Biochemist: A loop phenylalanine sits beside a partly hydrophobic helix on our target, a response regulatory domain-containing protein from Sphingobacteriaceae. The binder is a nanobody, numbered sequentially.

The target: MAKRVLIVDDNELMIEVMTYILLGNGYEVAALSRIHEIFKIIKACRPDLVILDIADKSMDGRELCRLIKLNRATKNLRVIVCSENEEMEPLTSQKGAPDDVLHKPFGMNSLIRKVELQLAA

The starting binder: QLQLVESGGGLVQAGGSLRLSCTASGRPFSMGWFRQGPGKEREFVARIIVGSGATYYADSVKGRFTISRDNAKNTLYLQMNSLKSEDTAVYYCAAVTIDDSPDGPFYLSWGKGTRVTVSS

Backbone model:
Amino acid sequence: MAKRVLIVDDNELMIEVMTYILLGNGYEVAALSRIHEIFKIIKACRPDLVILDIADKSMDGRELCRLIKLNRATKNLRVIVCSENEEMEPLTSQKGAPDDVLHKPFGMNSLIRKVELQLAA
Amino acid sequence: QLQLVESGGGLVQAGGSLRLSCTASGRPFSMGWFRQGPGKEREFVARIIVGSGATYYADSVKGRFTISRDNAKNTLYLQMNSLKSEDTAVYYCAAVTIDDSPDGPFYLSWGKGTRVTVSS
């Protein structure tokens, strides 16, 4: 059974690029461009991994990751956060931290490798 | 970094048609159109994957707008038919490019926009 990745990104062109790459590497892909429905969509599509690439002024991806990790229904869900901040590495033992960070700008190999690592664990 | 230059905007009556163009300085992986109406956030309109030609449209424009590309001229088009007053916006061309290096990053580029006004 193929693993499912949920892409949350406020830019539809980035959604399409990441979807193309992940589908080509054997993953099932769902996408969401508006963050206020994220928990409803997680429940409906039951992803194995979520990628958060949010540049919205109202919420950054770290804050959304914290909400996912602290919610009983989604706390075990693997989360990758995309960030332009080079100092934003996953911190061990920090509550609500993402499982990994994908530093922007990123490429095809970096995306595939990070997803593979999270889904193999 | 891709240079993107839009053209073709203008004033048009409701029910009319308009064709936007966007010339790119390089070879994008994908191209698309976004728009920003008065007092609104920028929203997606349509995109095309350059290699496959696969297209995708926002629900609000599906059936009325057609995205296409002339690969020889490196030019993206948006044919807008059955225009409505709510289509009034600045239309932006956008493109994603891939660096030729094996692990090169994706680059997102934006044009300056072209204004479309639909009068009733």

Structural biologist: That is the target's F106, which pairs backbones with the binder's own F106. Every structure and outcome here is computed, so these are likely effects, unverified by measurement.

Biochemist: Is the R47N, D103P variant a weaker or stronger partner?

Structural biologist: Much weaker, by prediction. It gives up R47's salt bridge to target E16 and D103's hydrogen bond to target N109, and no reliable pose emerges. Either mutation could be responsible.

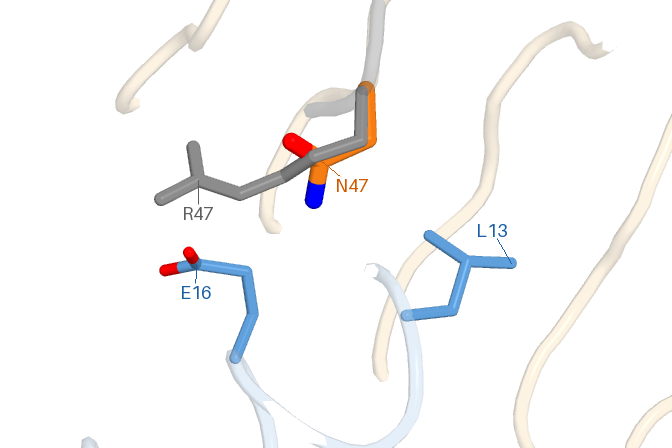
R47N overlaid on the earlier pose, with the old side chain gray, the new orange, and target L13 and E16 blue. These views use one predicted model apiece and draw its polar contacts as dashes; the text counts only contacts that most of the models share.

Biochemist: Should the binder mutation P105G be avoided?

Structural biologist: Yes, predicted binding drops sharply. The proline rests against target P105 and F106. Glycine leaves the docking uncertain, perhaps because it removes that surface and loosens the loop.

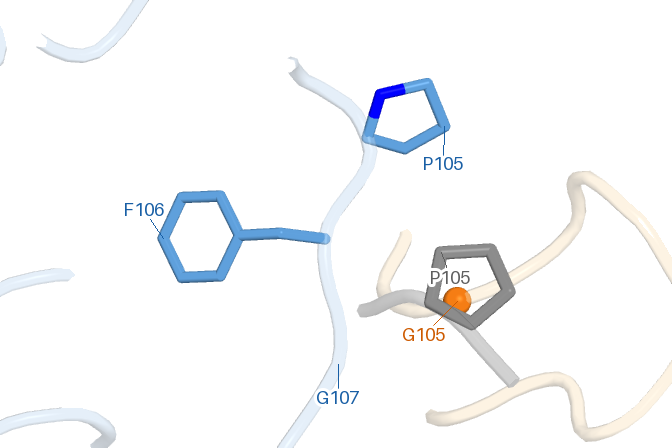
P105G overlaid on the earlier pose, beside target P105, F106 and G107.

Biochemist: Does the binder's F106V sacrifice binding strength?

Structural biologist: No, predicted strength improves, so it stays. Phenylalanine reaches target M14, V17, I21 and F106 through M108; valine keeps only V17 and F106, backbone bond included. Binder Y107 and L108 now meet target P105 and M14, suggesting the loop settles differently.

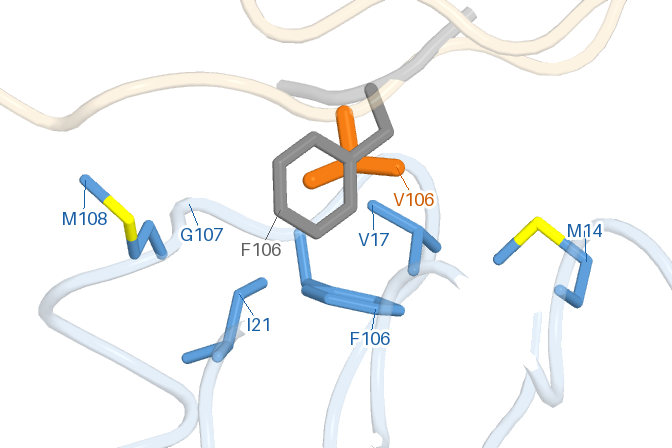
F106V among target M14, V17, I21 and F106.

Biochemist: Would Y107T tighten or loosen the grip?

Structural biologist: Tighten it, in the model, and it carries forward. Threonine loses tyrosine's contact with target P105, while binder R47 gains one with target E12. That hardly explains the improvement.

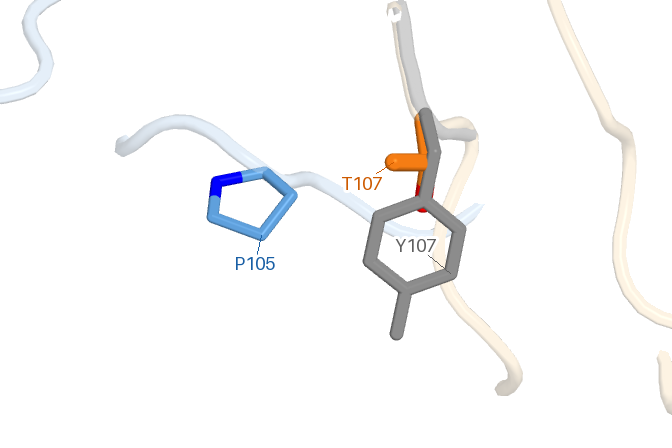
Y107T beside target P105.

Biochemist: Do P102S, D103P and V106F make a weaker or stronger partner?

Structural biologist: A far weaker one is predicted, with no dependable pose. Binder P102 and D103 both hydrogen-bond to target N109, so replacing them may disrupt that anchorage, though the returning phenylalanine could contribute.

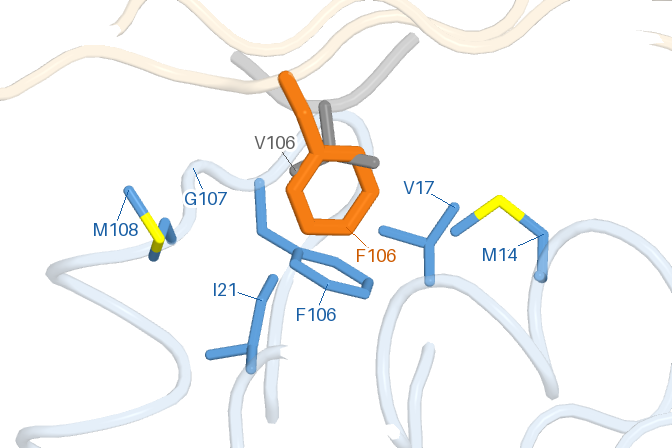
V106F among target M14, V17, I21 and F106.

Biochemist: Should L108D be avoided?

Structural biologist: Yes, computed binding drops. Aspartate still touches target M14 and adds a hydrogen bond to N11 and a salt bridge to K104, but approaches the target's acidic E84. Binder F29 also loses target Y20. Repulsion and lost packing may outweigh the gains.

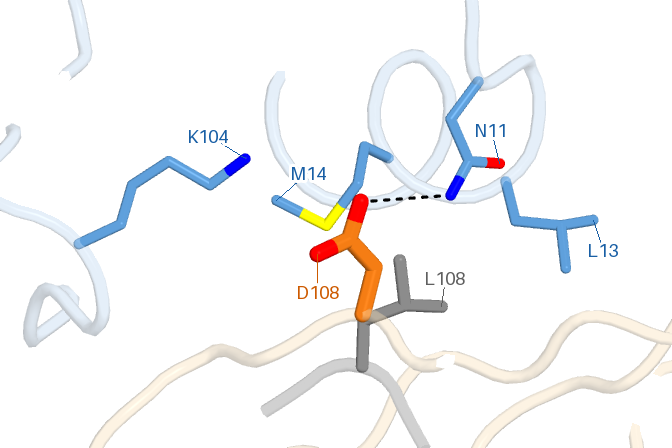
L108D near target N11, L13, M14 and K104.

Biochemist: Does G104F sacrifice strength?

Structural biologist: Yes, a great deal, by prediction. Glycine grazes target F106, G107 and M108, phenylalanine only G107, and binder R47 and I49 lose their respective packing against target E12 and E16. The loop may need glycine's flexibility.

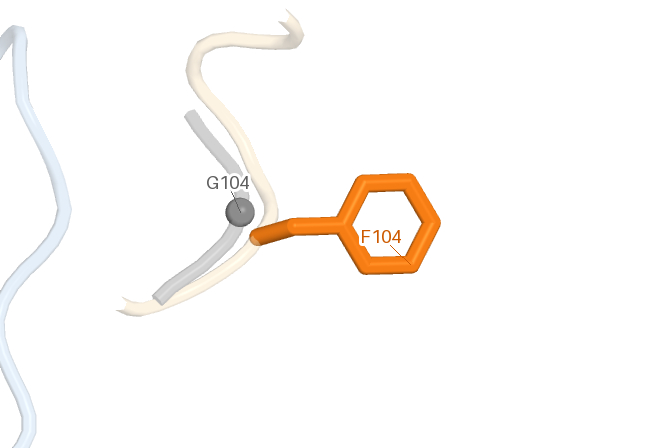
G104F, with no target residue close enough to draw.

Biochemist: Would S30G, G32P and V106I tighten or loosen the grip?

Structural biologist: Loosen it greatly, the model suggests, leaving no clear pose. Binder S30 and G32 only skim target L13, while V106 meets target V17 and F106. Proline might distort the nanobody's strand, but no mutation is isolated.

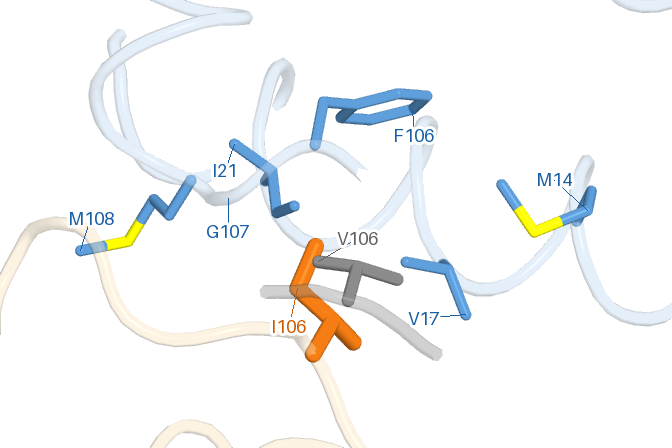
V106I among target M14, V17, I21 and F106.

Biochemist: Is the R47S, A94R, V106I variant weaker or stronger?

Structural biologist: Stronger, as modelled, and it becomes the best design so far. Serine trades the salt bridge with target E16 for a hydrogen bond, and binder Y56 replaces I49 against that glutamate. Isoleucine keeps valine's contacts and adds target M14 and G107. R94 merely brushes target N11 and L13. The credit can't yet be divided.

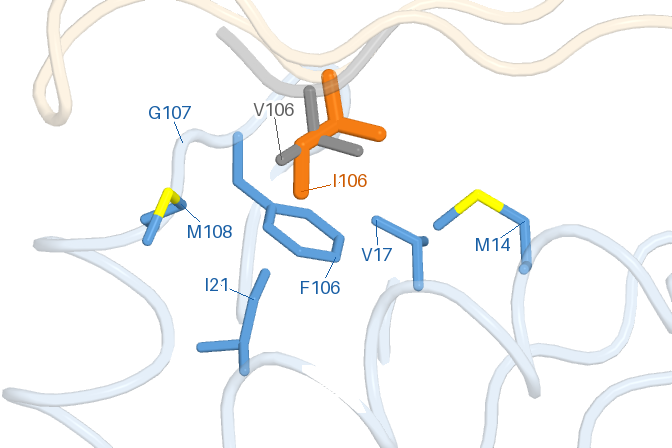
V106I with target M14, V17, F106 and G107.

Biochemist: Should G32I be avoided?

Structural biologist: Yes, expected binding falls steeply. Glycine lies just within reach of target L13, and with isoleucine the binder has no convincing placement. There may be no room for a side chain.

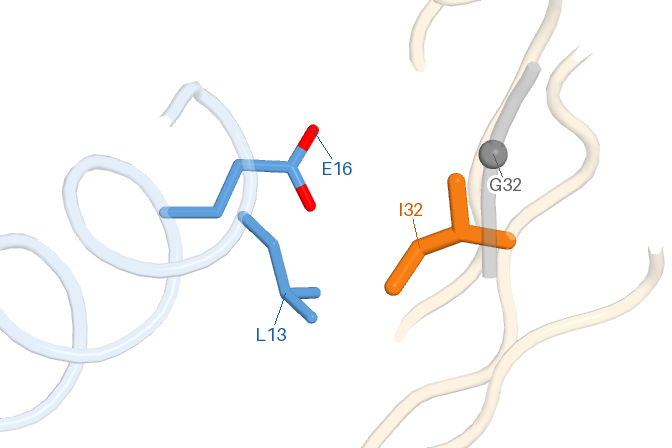
G32I near target L13 and E16.

Biochemist: Do S47R and I106V together sacrifice strength?

Structural biologist: Yes, the predicted loss is large. Without serine's bond to target E16 and isoleucine's wider reach, the pose is uncertain. Arginine and valine dock in earlier designs with binder A94, so R94 apparently changes what is tolerated.

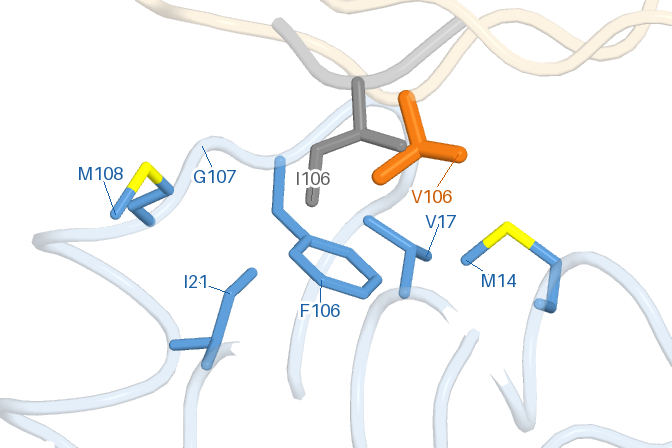
I106V overlaid on the earlier pose, among target M14, V17 and F106.

Biochemist: Would S47R alone tighten or loosen the grip?

Structural biologist: Loosen it severely, by prediction. Serine's hydrogen bond to target E16 goes, and no trustworthy pose shows the salt bridge returning. Perhaps arginines at binder 47 and 94 crowd or repel each other.

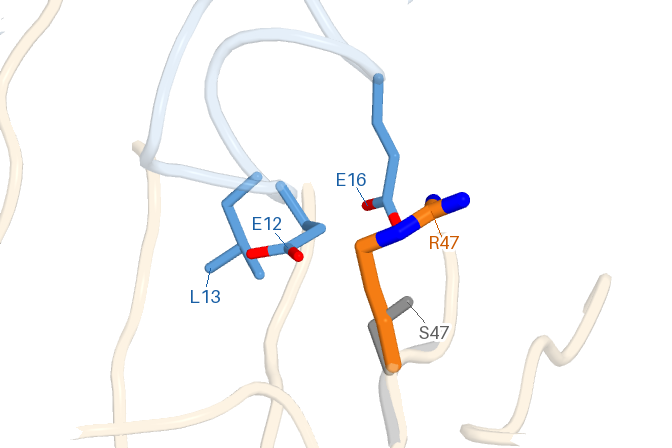
S47R overlaid on the earlier pose, beside target E12, L13 and E16.

Biochemist: And is I106V alone weaker or stronger?

Structural biologist: Far weaker, as computed, with no settled docking. Isoleucine's extra carbon, and its reach to target M14 and G107, seems important in this background, although valine suffices in earlier ones.

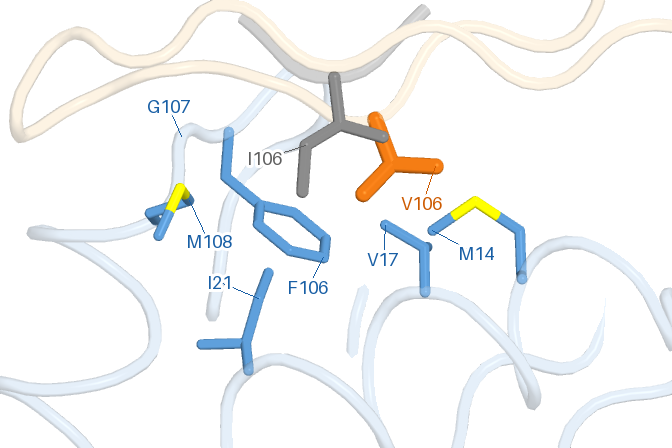
I106V overlaid on the earlier pose, near target M14, F106 and G107.

Biochemist: Should S47R with P102S be avoided?

Structural biologist: Yes, modelled binding plunges. Binder S47 bonds to target E16 and P102 to the backbone of target M108 and N109; their replacements can't be placed reliably. S47R is damaging by itself, so this says little about P102S.

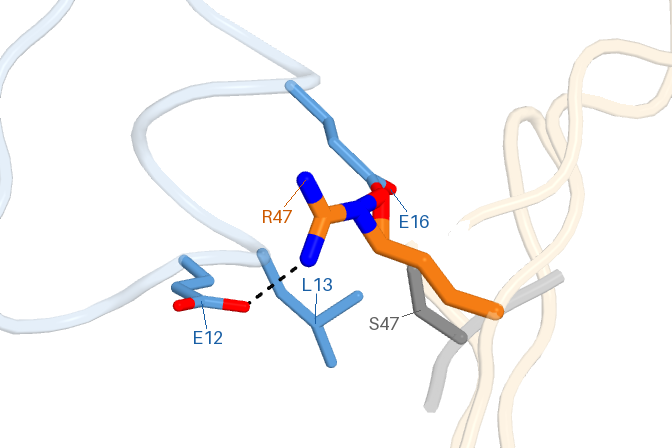
S47R beside target E12, L13 and E16.

Biochemist: Do G32Q, R94L and D103P sacrifice strength?

Structural biologist: Yes, heavily, and the prediction offers no firm pose. Binder G32 and R94 scarcely contact the target, whereas D103 hydrogen-bonds to its N109. Crowding at 32 and losing that bond are both plausible causes.

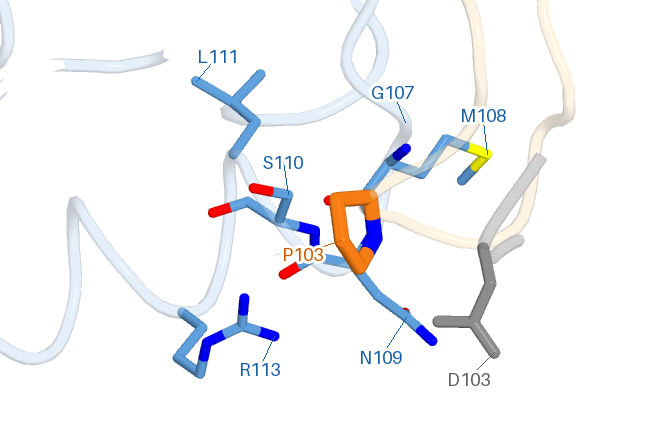
D103P overlaid on the earlier pose, near target G107, M108, N109 and S110.

Biochemist: Would M31E tighten or loosen the grip?

Structural biologist: Loosen it drastically, in the model, leaving the pose unresolved. Methionine only grazes target L13, so contacts don't explain it. A charge there might disturb the nanobody's own packing.

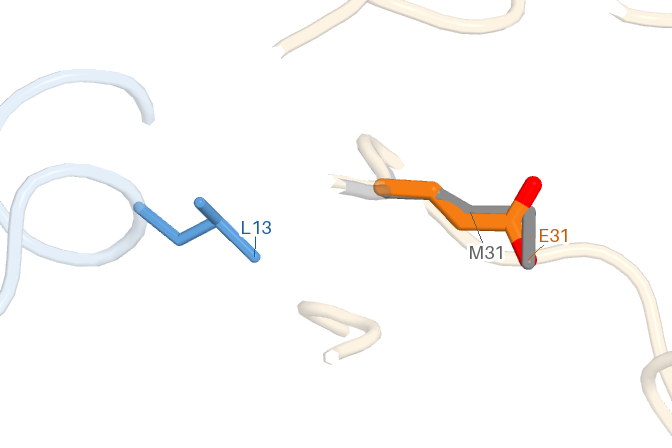
M31E overlaid on the earlier pose, beside target L13.

Biochemist: Is the R94A, P105L variant a weaker or stronger partner?

Structural biologist: Stronger, by prediction, and both are kept. Leucine covers target P105 and F106, where the proline by now reaches only P105. Alanine, like arginine, hardly meets the target. Binder D103 gains a bond to target G107's backbone, though some contacts go, including binder I98's with target Y20. Either mutation could be helping.

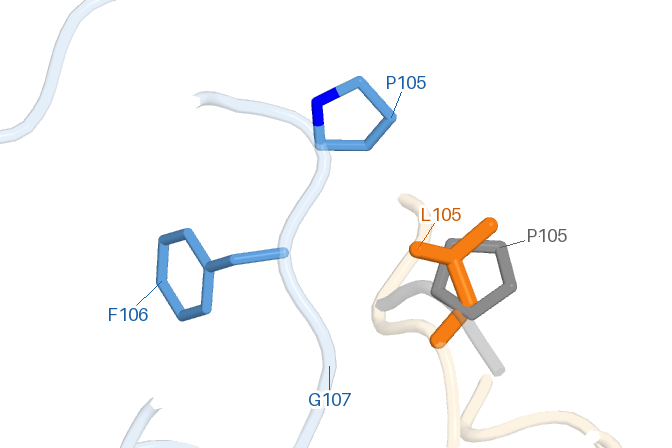
P105L against target P105, F106 and G107.

Biochemist: Which design is best overall?

Structural biologist: That one, which is predicted to bind far better than the start. It carries R47S, P105L, F106I and Y107T.

Its sequence: QLQLVESGGGLVQAGGSLRLSCTASGRPFSMGWFRQGPGKEREFVASIIVGSGATYYADSVKGRFTISRDNAKNTLYLQMNSLKSEDTAVYYCAAVTIDDSPDGLITLSWGKGTRVTVSS

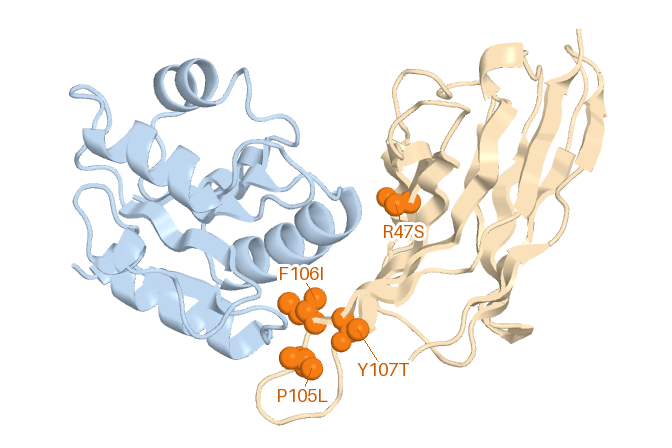
The final complex, with the target pale blue, the binder pale orange, and side chains differing from the start as orange spheres.

Biochemist: So what does this target want from a binder?

Structural biologist: The predictions favor hydrophobic cover for the target helix at L13, V17 and Y20, supplied by binder F29, F34, V96, I98 and L108. Target E16 takes a hydrogen bond from the small, polar S47, with binder Y56 alongside.

They also favor a binder loop that pairs backbones with target F106, M108 and N109. That loop has proline at 102, a hydrogen-bonding aspartate at 103, glycine at 104, a nonpolar side chain at 105 and a branched aliphatic one, preferably isoleucine, at 106. Threonine is preferred to tyrosine at 107.

In the binder, they disfavor bulk at 32 or 104, glycine at 105, acidic residues at 31 or 108, and arginine at 47 when 94 is also arginine.